# Mutations in a minibinder designed against adenylyl-sulfate kinase

Target, adenylyl-sulfate kinase: MILIQFTGLSGSGKTTLAENVRQLLIEKSYKVEVIDGDVYRKTICKDLGFSKEDRCENVRRLFNVGRNFIGADTIVLMSVINPYESLRNELRNHEFVRTVFLDCSISNLIKRDPKGLYKKALLPDHDVNKINNFTGISDVFEVPSKADLVLKTDLETIPFSTHKLYNFILNSLSDLA

Starting binder: QNYDFYIESTFFDKNEKGNDVLWVVVVLKSSDMDLKKVRREVKEIMRRKGYKEEIRSAFLSYN

A model of the two together, with the target as the first chain:
Amino acid sequence: MILIQFTGLSGSGKTTLAENVRQLLIEKSYKVEVIDGDVYRKTICKDLGFSKEDRCENVRRLFNVGRNFIGADTIVLMSVINPYESLRNELRNHEFVRTVFLDCSISNLIKRDPKGLYKKALLPDHDVNKINNFTGISDVFEVPSKADLVLKTDLETIPFSTHKLYNFILNSLSDLA
Amino acid sequence: QNYDFYIESTFFDKNEKGNDVLWVVVVLKSSDMDLKKVRREVKEIMRRKGYKEEIRSAFLSYN
């Protein structure tokens, strides 16, 4: 089976595309697991802070969860920001991994701010609602130099991006077989 | 001036008080750079260019 590691800024459409593709794959009788970084922060990653080292360790732990599902004939979709090239390359060394870049311009994300998160990242330091260590604002996003699929989510419709990802997954399963 | 970054683009937006802010999309030569230092340098550059607005920076890098 295959593991898709997403990479992309907050608001680029990772969760929406993962769920839409999951529904299409389930209709074809595939087993699918979506690994959402926010969900797992409450359990296996609750001891981790927001340093670069801890953020890399967060992704490694999620990857190890995903590896268990690969052994159980399950397609894995890792819905994470995944901002560091070195870690993406570390994971790519596994033959069942494919990298999908959700390419949404940071200017469009800032202007539209679809979840209100960019506004929260800019709040004063004393504000209880401030989001610290926000990728693209208070931490860097490393644009991938290598991706197996690029989805231009600020230029494409949601159905079009969903269909591209779905077909990419099916073609990649055929190539691995 | 030899900066360890370049400015990819700028755009205006409004803060919550309705005042203009200038966003600067900054591309870092290394993702390990001191972002506080980069923000200060970007602000100096924009002030020299005559911008008086609040300056905000977004950070990307390419390898």

All structures and outcomes described here come from computation rather than experiment.

## Step 1: F59A and L60F

The binder's third strand takes F59A and L60F together, and the predicted effect is strongly negative. In the starting design, F59 forms backbone hydrogen bonds with target G136 and F141 and rests against target I137 and V140, while L60 contacts target I106 and F141. The variant cannot be placed reliably on the target. Losing the ring at position 59 is a plausible cause, but this step does not separate the two mutations.

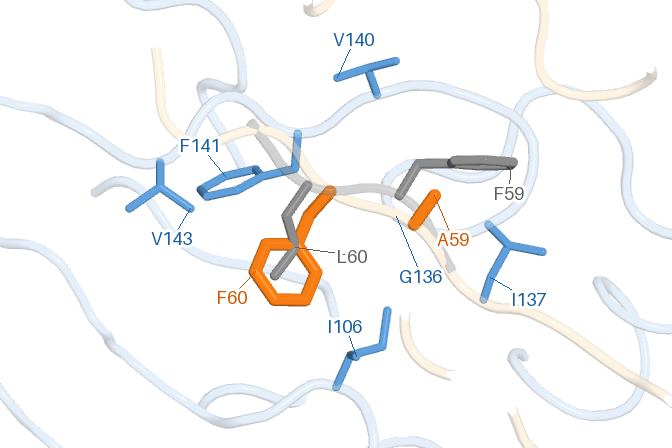
F59A and L60F, with old side chains in gray, new ones in orange, and target residues, including I106, I137, V140 and F141, in blue. Only one of the repeated predictions is pictured each time, with dashes for its possible hydrogen bonds; a bond that most other predictions lack is treated as absent in the text.

## Step 2: F59E

With the starting design still the current lead, F59E alone has a large negative predicted effect. No dependable binding mode emerges. Glutamate puts a charge where phenylalanine covered target I137 and V140, and these nonpolar side chains probably cannot compensate it for the water it would shed.

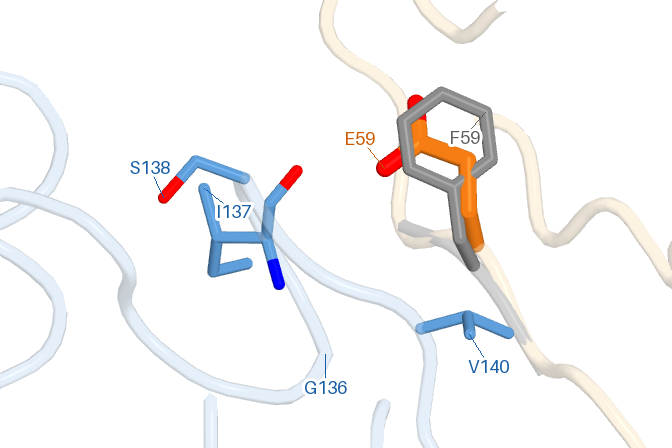
F59E, laid onto the earlier design's pose, beside target G136, I137, S138 and V140.

## Step 3: R56Q and L60F

Pairing R56Q with L60F in the third strand is neutral in the prediction, and neither is kept. Binder Q56 lies against target L122 as arginine did. F60 retains the contacts with target I106 and F141 and adds target L9 and V143, while other contacts come and go elsewhere. Phenylalanine thus appears acceptable at position 60, which points to F59A as the likelier problem in step 1.

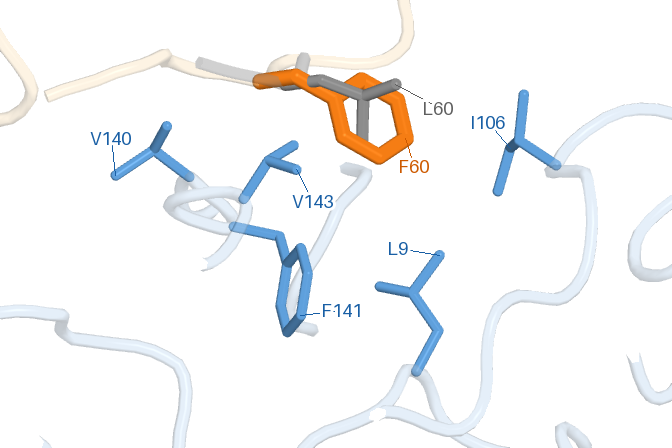
L60F among target L9, I106, V140, F141 and V143.

## Step 4: A58I and S61G

The predicted effect of A58I with S61G is sharply negative. In the current lead, A58 of the third strand touches target I106, and S61, in the following loop, pairs its backbone with target F141 and V143. The variant has no trustworthy placement. Isoleucine may crowd a tight site, or glycine may loosen the paired backbone, and the two possibilities cannot be distinguished.

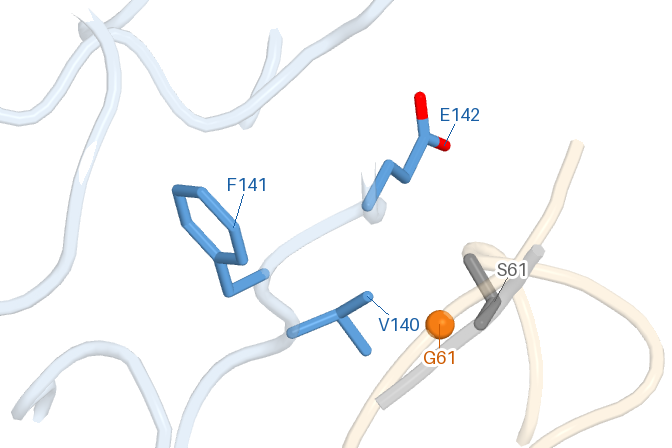
S61G near target V140, F141 and E142.

## Step 5: L60I

The conservative mutation L60I has a negative predicted effect. Leucine sits against target I106 and F141, whereas isoleucine only grazes these and target V140 and V143. Because the two side chains are equal in size and similarly hydrophobic, shape is the likely explanation: isoleucine branches closer to the backbone.

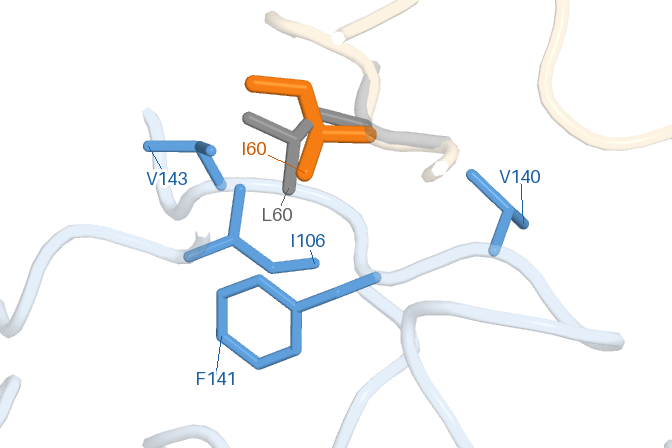
L60I with target I106, V140, F141 and V143.

## Step 6: F11Q and F59S

For F11Q combined with F59S, the predicted effect is strongly negative. Binder F11, on the first strand, normally lies against target S107, I110 and K111, and binder F59 covers target I137 and V140. With both rings replaced by polar groups, the modelled complex is too uncertain to interpret. Lost hydrophobic contact is a reasonable explanation, although each mutation's share is unknown.

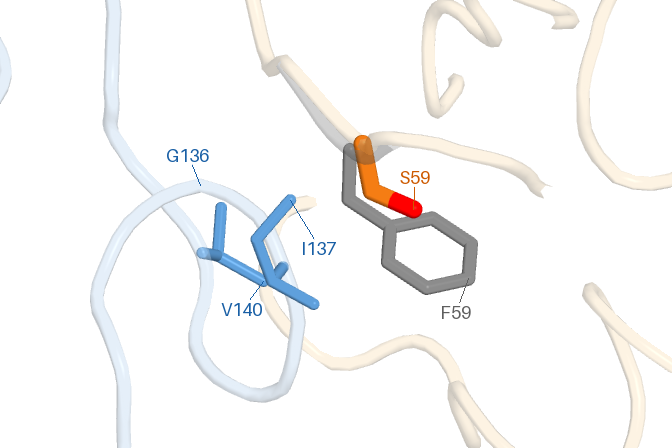
F59S beside target G136, I137 and V140.

## Step 7: F59Q and L60M

Introducing F59Q and L60M gives a large negative predicted effect. The original pair spans target I106, I137, V140 and F141, while the new pair yields no reliable arrangement. This fits the other polar replacements at binder position 59 and says little about methionine at position 60.

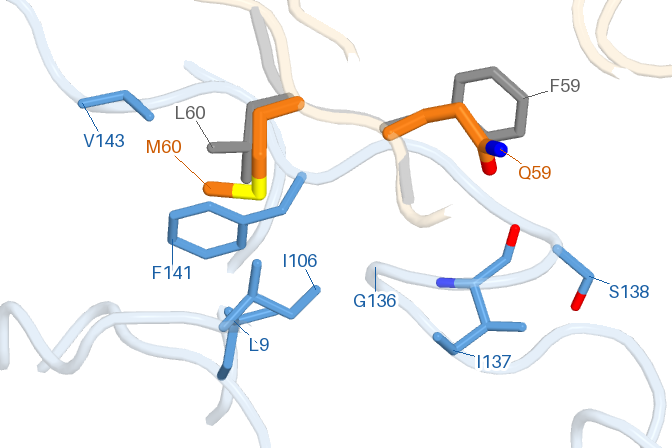
F59Q and L60M amid target residues including I106, I137, F141 and V143.

## Step 8: L60W

L60W is heavily negative in its predicted effect. Where leucine met target I106 and F141, no contacts can be assigned to tryptophan, because the binder's position is uncertain. Since phenylalanine is accommodated in step 3, the larger double ring may exceed the available room.

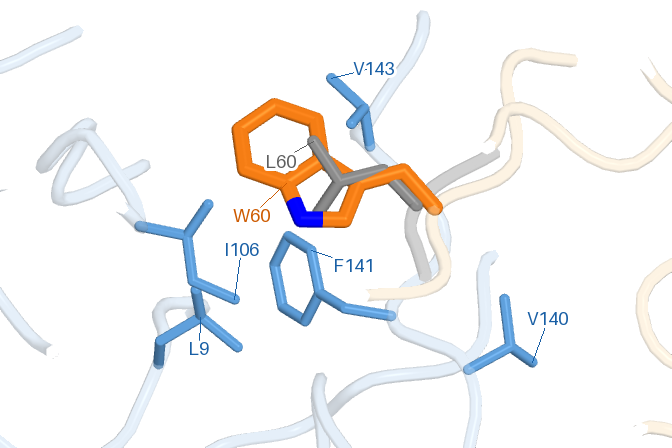
L60W with target L9, I106, V140, F141 and V143.

## Step 9: D32V

The loop mutation D32V has an essentially neutral predicted effect and is not retained. Aspartate forms a salt bridge with target K52, and valine makes no lasting contact with the target. The bridge seems to contribute little, as is common when water competes for charged groups.

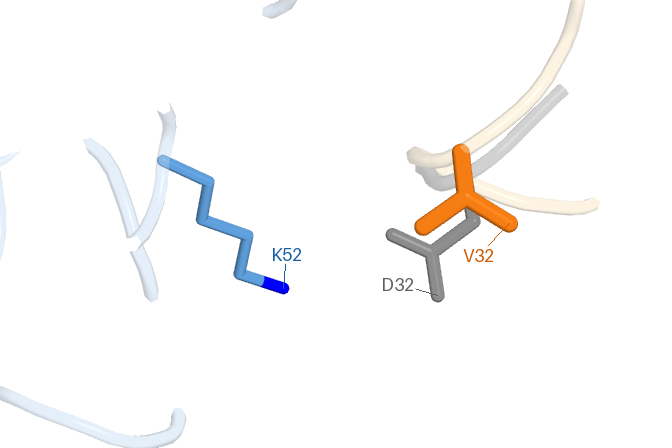
D32V and target K52.

## Step 10: F59R

With F59R, the predicted effect is severely negative. The ring's contacts with target I137 and V140 give way to a complex that cannot be modelled with confidence. Both charges have now fared badly as single mutations here, suggesting that this patch needs a nonpolar partner.

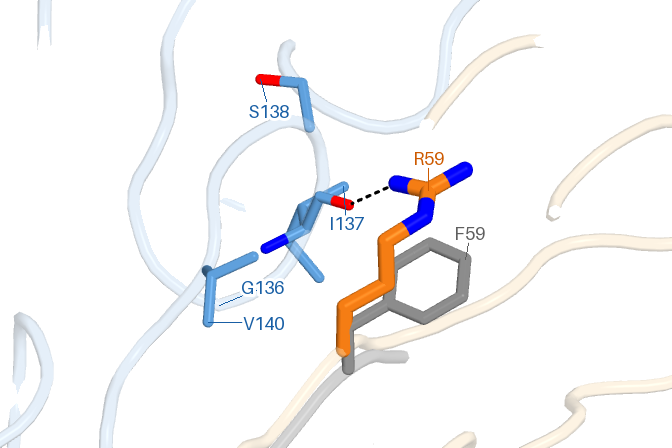
F59R near target G136, I137, S138 and V140.

## Step 11: W23D and L35R

W23D in the second strand and L35R in the helix together have a negative predicted effect. Tryptophan reaches across target I110, L122 and I137, but aspartate only brushes I110. Binder R35 turns leucine's simple contact with target D139 into a salt bridge and hydrogen bonds to the backbone of target S138. Other losses include the hydrogen bond from binder R39 to the backbone of target I137. The new polar contacts apparently fail to offset what is lost, though neither mutation is tested alone.

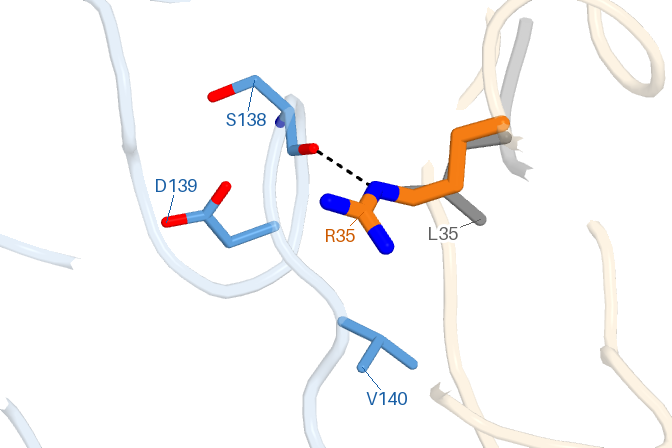
L35R beside target S138, D139 and V140.

## Step 12: F11M

A strongly negative predicted effect follows from F11M. Methionine meets the same target residues as phenylalanine, S107, I110 and K111, and the shifts elsewhere are modest, such as binder L60 leaving target I106. The contacts do not explain so large a drop. A flat, rigid ring may simply fit this helical surface better than a flexible chain.

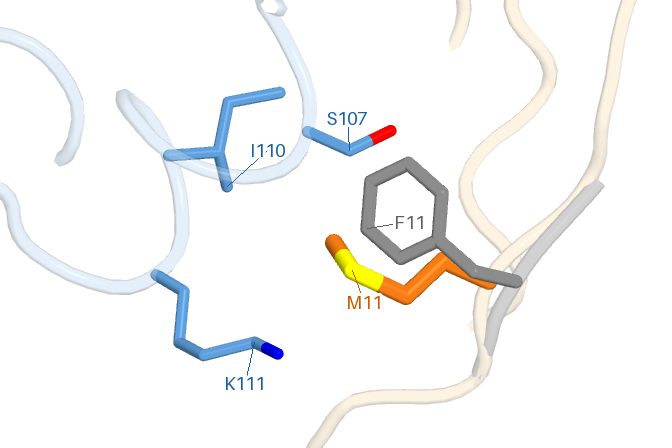
F11M against target S107, I110 and K111.

## Step 13: F59L and Y62V

Combining F59L with the loop mutation Y62V produces a large negative predicted effect. Binder L59 keeps the backbone hydrogen bonds to target G136 and F141 and the contact with target V140, but no longer reaches target I137. V62 gives up tyrosine's contact with target V143. Either loss could matter, and backbone pairing alone seems insufficient without side chains covering the adjacent nonpolar surface.

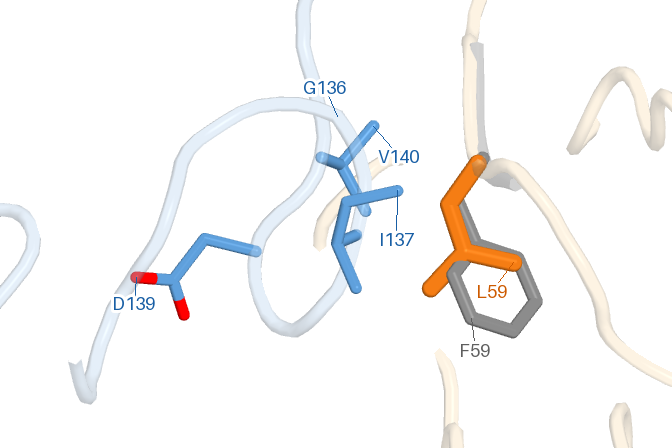
F59L with target G136, I137, D139 and V140.

## Step 14: D13A

The predicted effect of D13A, on the first strand, is positive, and this variant becomes the current lead. Aspartate only skims target I110 and K111, and alanine skims I110 alone. Elsewhere, binder R56 gains a hydrogen bond to the backbone of target L122, while binder L60 loses its contact with target I106. These changes offer no clear cause, although removing a poorly paired charge beside nonpolar target I110 may help.

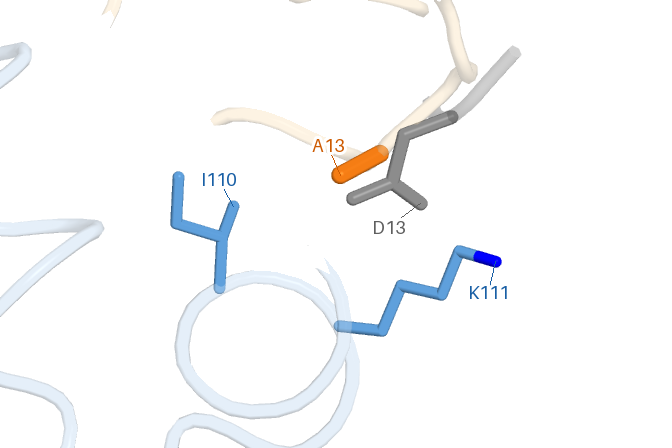
D13A near target I110 and K111.

## Step 15: S57V

Adding S57V to the D13A design has a negative predicted effect, so serine stays. This third-strand serine has only glancing contact with target G136 and I137, and valine has equally faint contact with I137 alone. Valine generally suits strands, and the contacts leave the result unexplained.

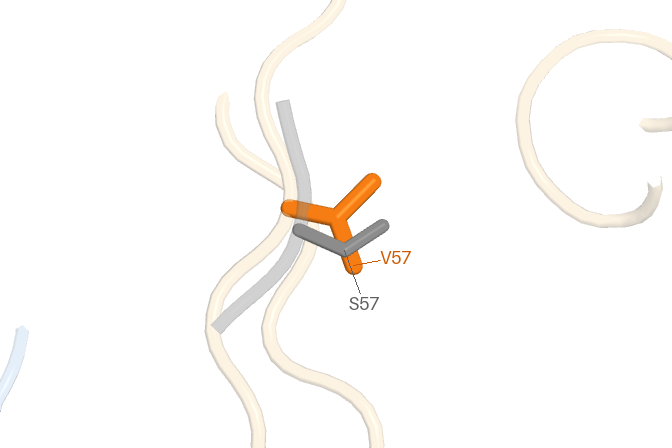
S57V, with no target residue close enough to be drawn.

## Step 16: S9E and R56A

S9E and R56A, also made on the D13A design, have a positive predicted effect, and both are kept. On the first strand, serine had no persistent target contact, whereas E9 hydrogen bonds to target S107. Binder A56 still touches target L122. It gives up arginine's hydrogen bond to that residue's backbone, but also removes a positive charge close to target K130. Binder F59 gains contact with target I137 relative to the current lead. The new hydrogen bond, reduced repulsion or both could account for the improvement.

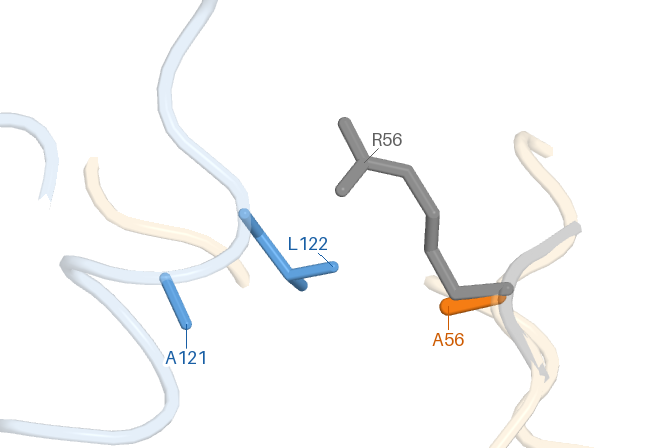
R56A beside target A121 and L122.

## The design with S9E, D13A and R56A

The best design overall carries S9E, D13A and R56A. Their combined predicted effect relative to the start is strongly positive, and the interface is modelled with confidence.

Final binder: QNYDFYIEETFFAKNEKGNDVLWVVVVLKSSDMDLKKVRREVKEIMRRKGYKEEIASAFLSYN

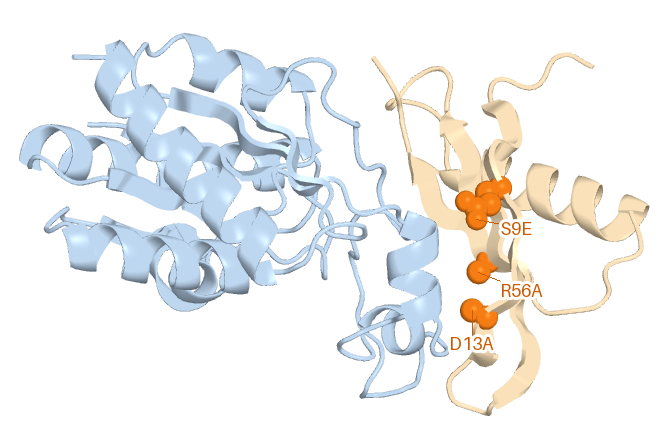
The whole final complex, with the target in pale blue, the binder in pale orange, and the side chains from S9E, D13A and R56A as orange spheres.

## What this target wants from a binder

The predictions favor a binder whose backbone at positions 59 and 61 pairs with target G136, F141 and V143, with well-fitted hydrophobic side chains alongside. They most clearly prefer phenylalanine at binder position 59, over target I137 and V140, and at position 11, against target S107, I110 and K111. Binder position 60 suits leucine and apparently phenylalanine. Keeping binder W23, A58, S61 and Y62 also looks favorable, though that evidence comes only from paired mutations.

Around this core, the predictions favor alanine at binder position 13, and glutamate at 9 together with alanine at 56, while the salt bridge to target K52 appears dispensable. On the binder, they argue against charged residues at 59, and probably small or polar ones too, as well as methionine at 11, valine at 57, and isoleucine or tryptophan at 60.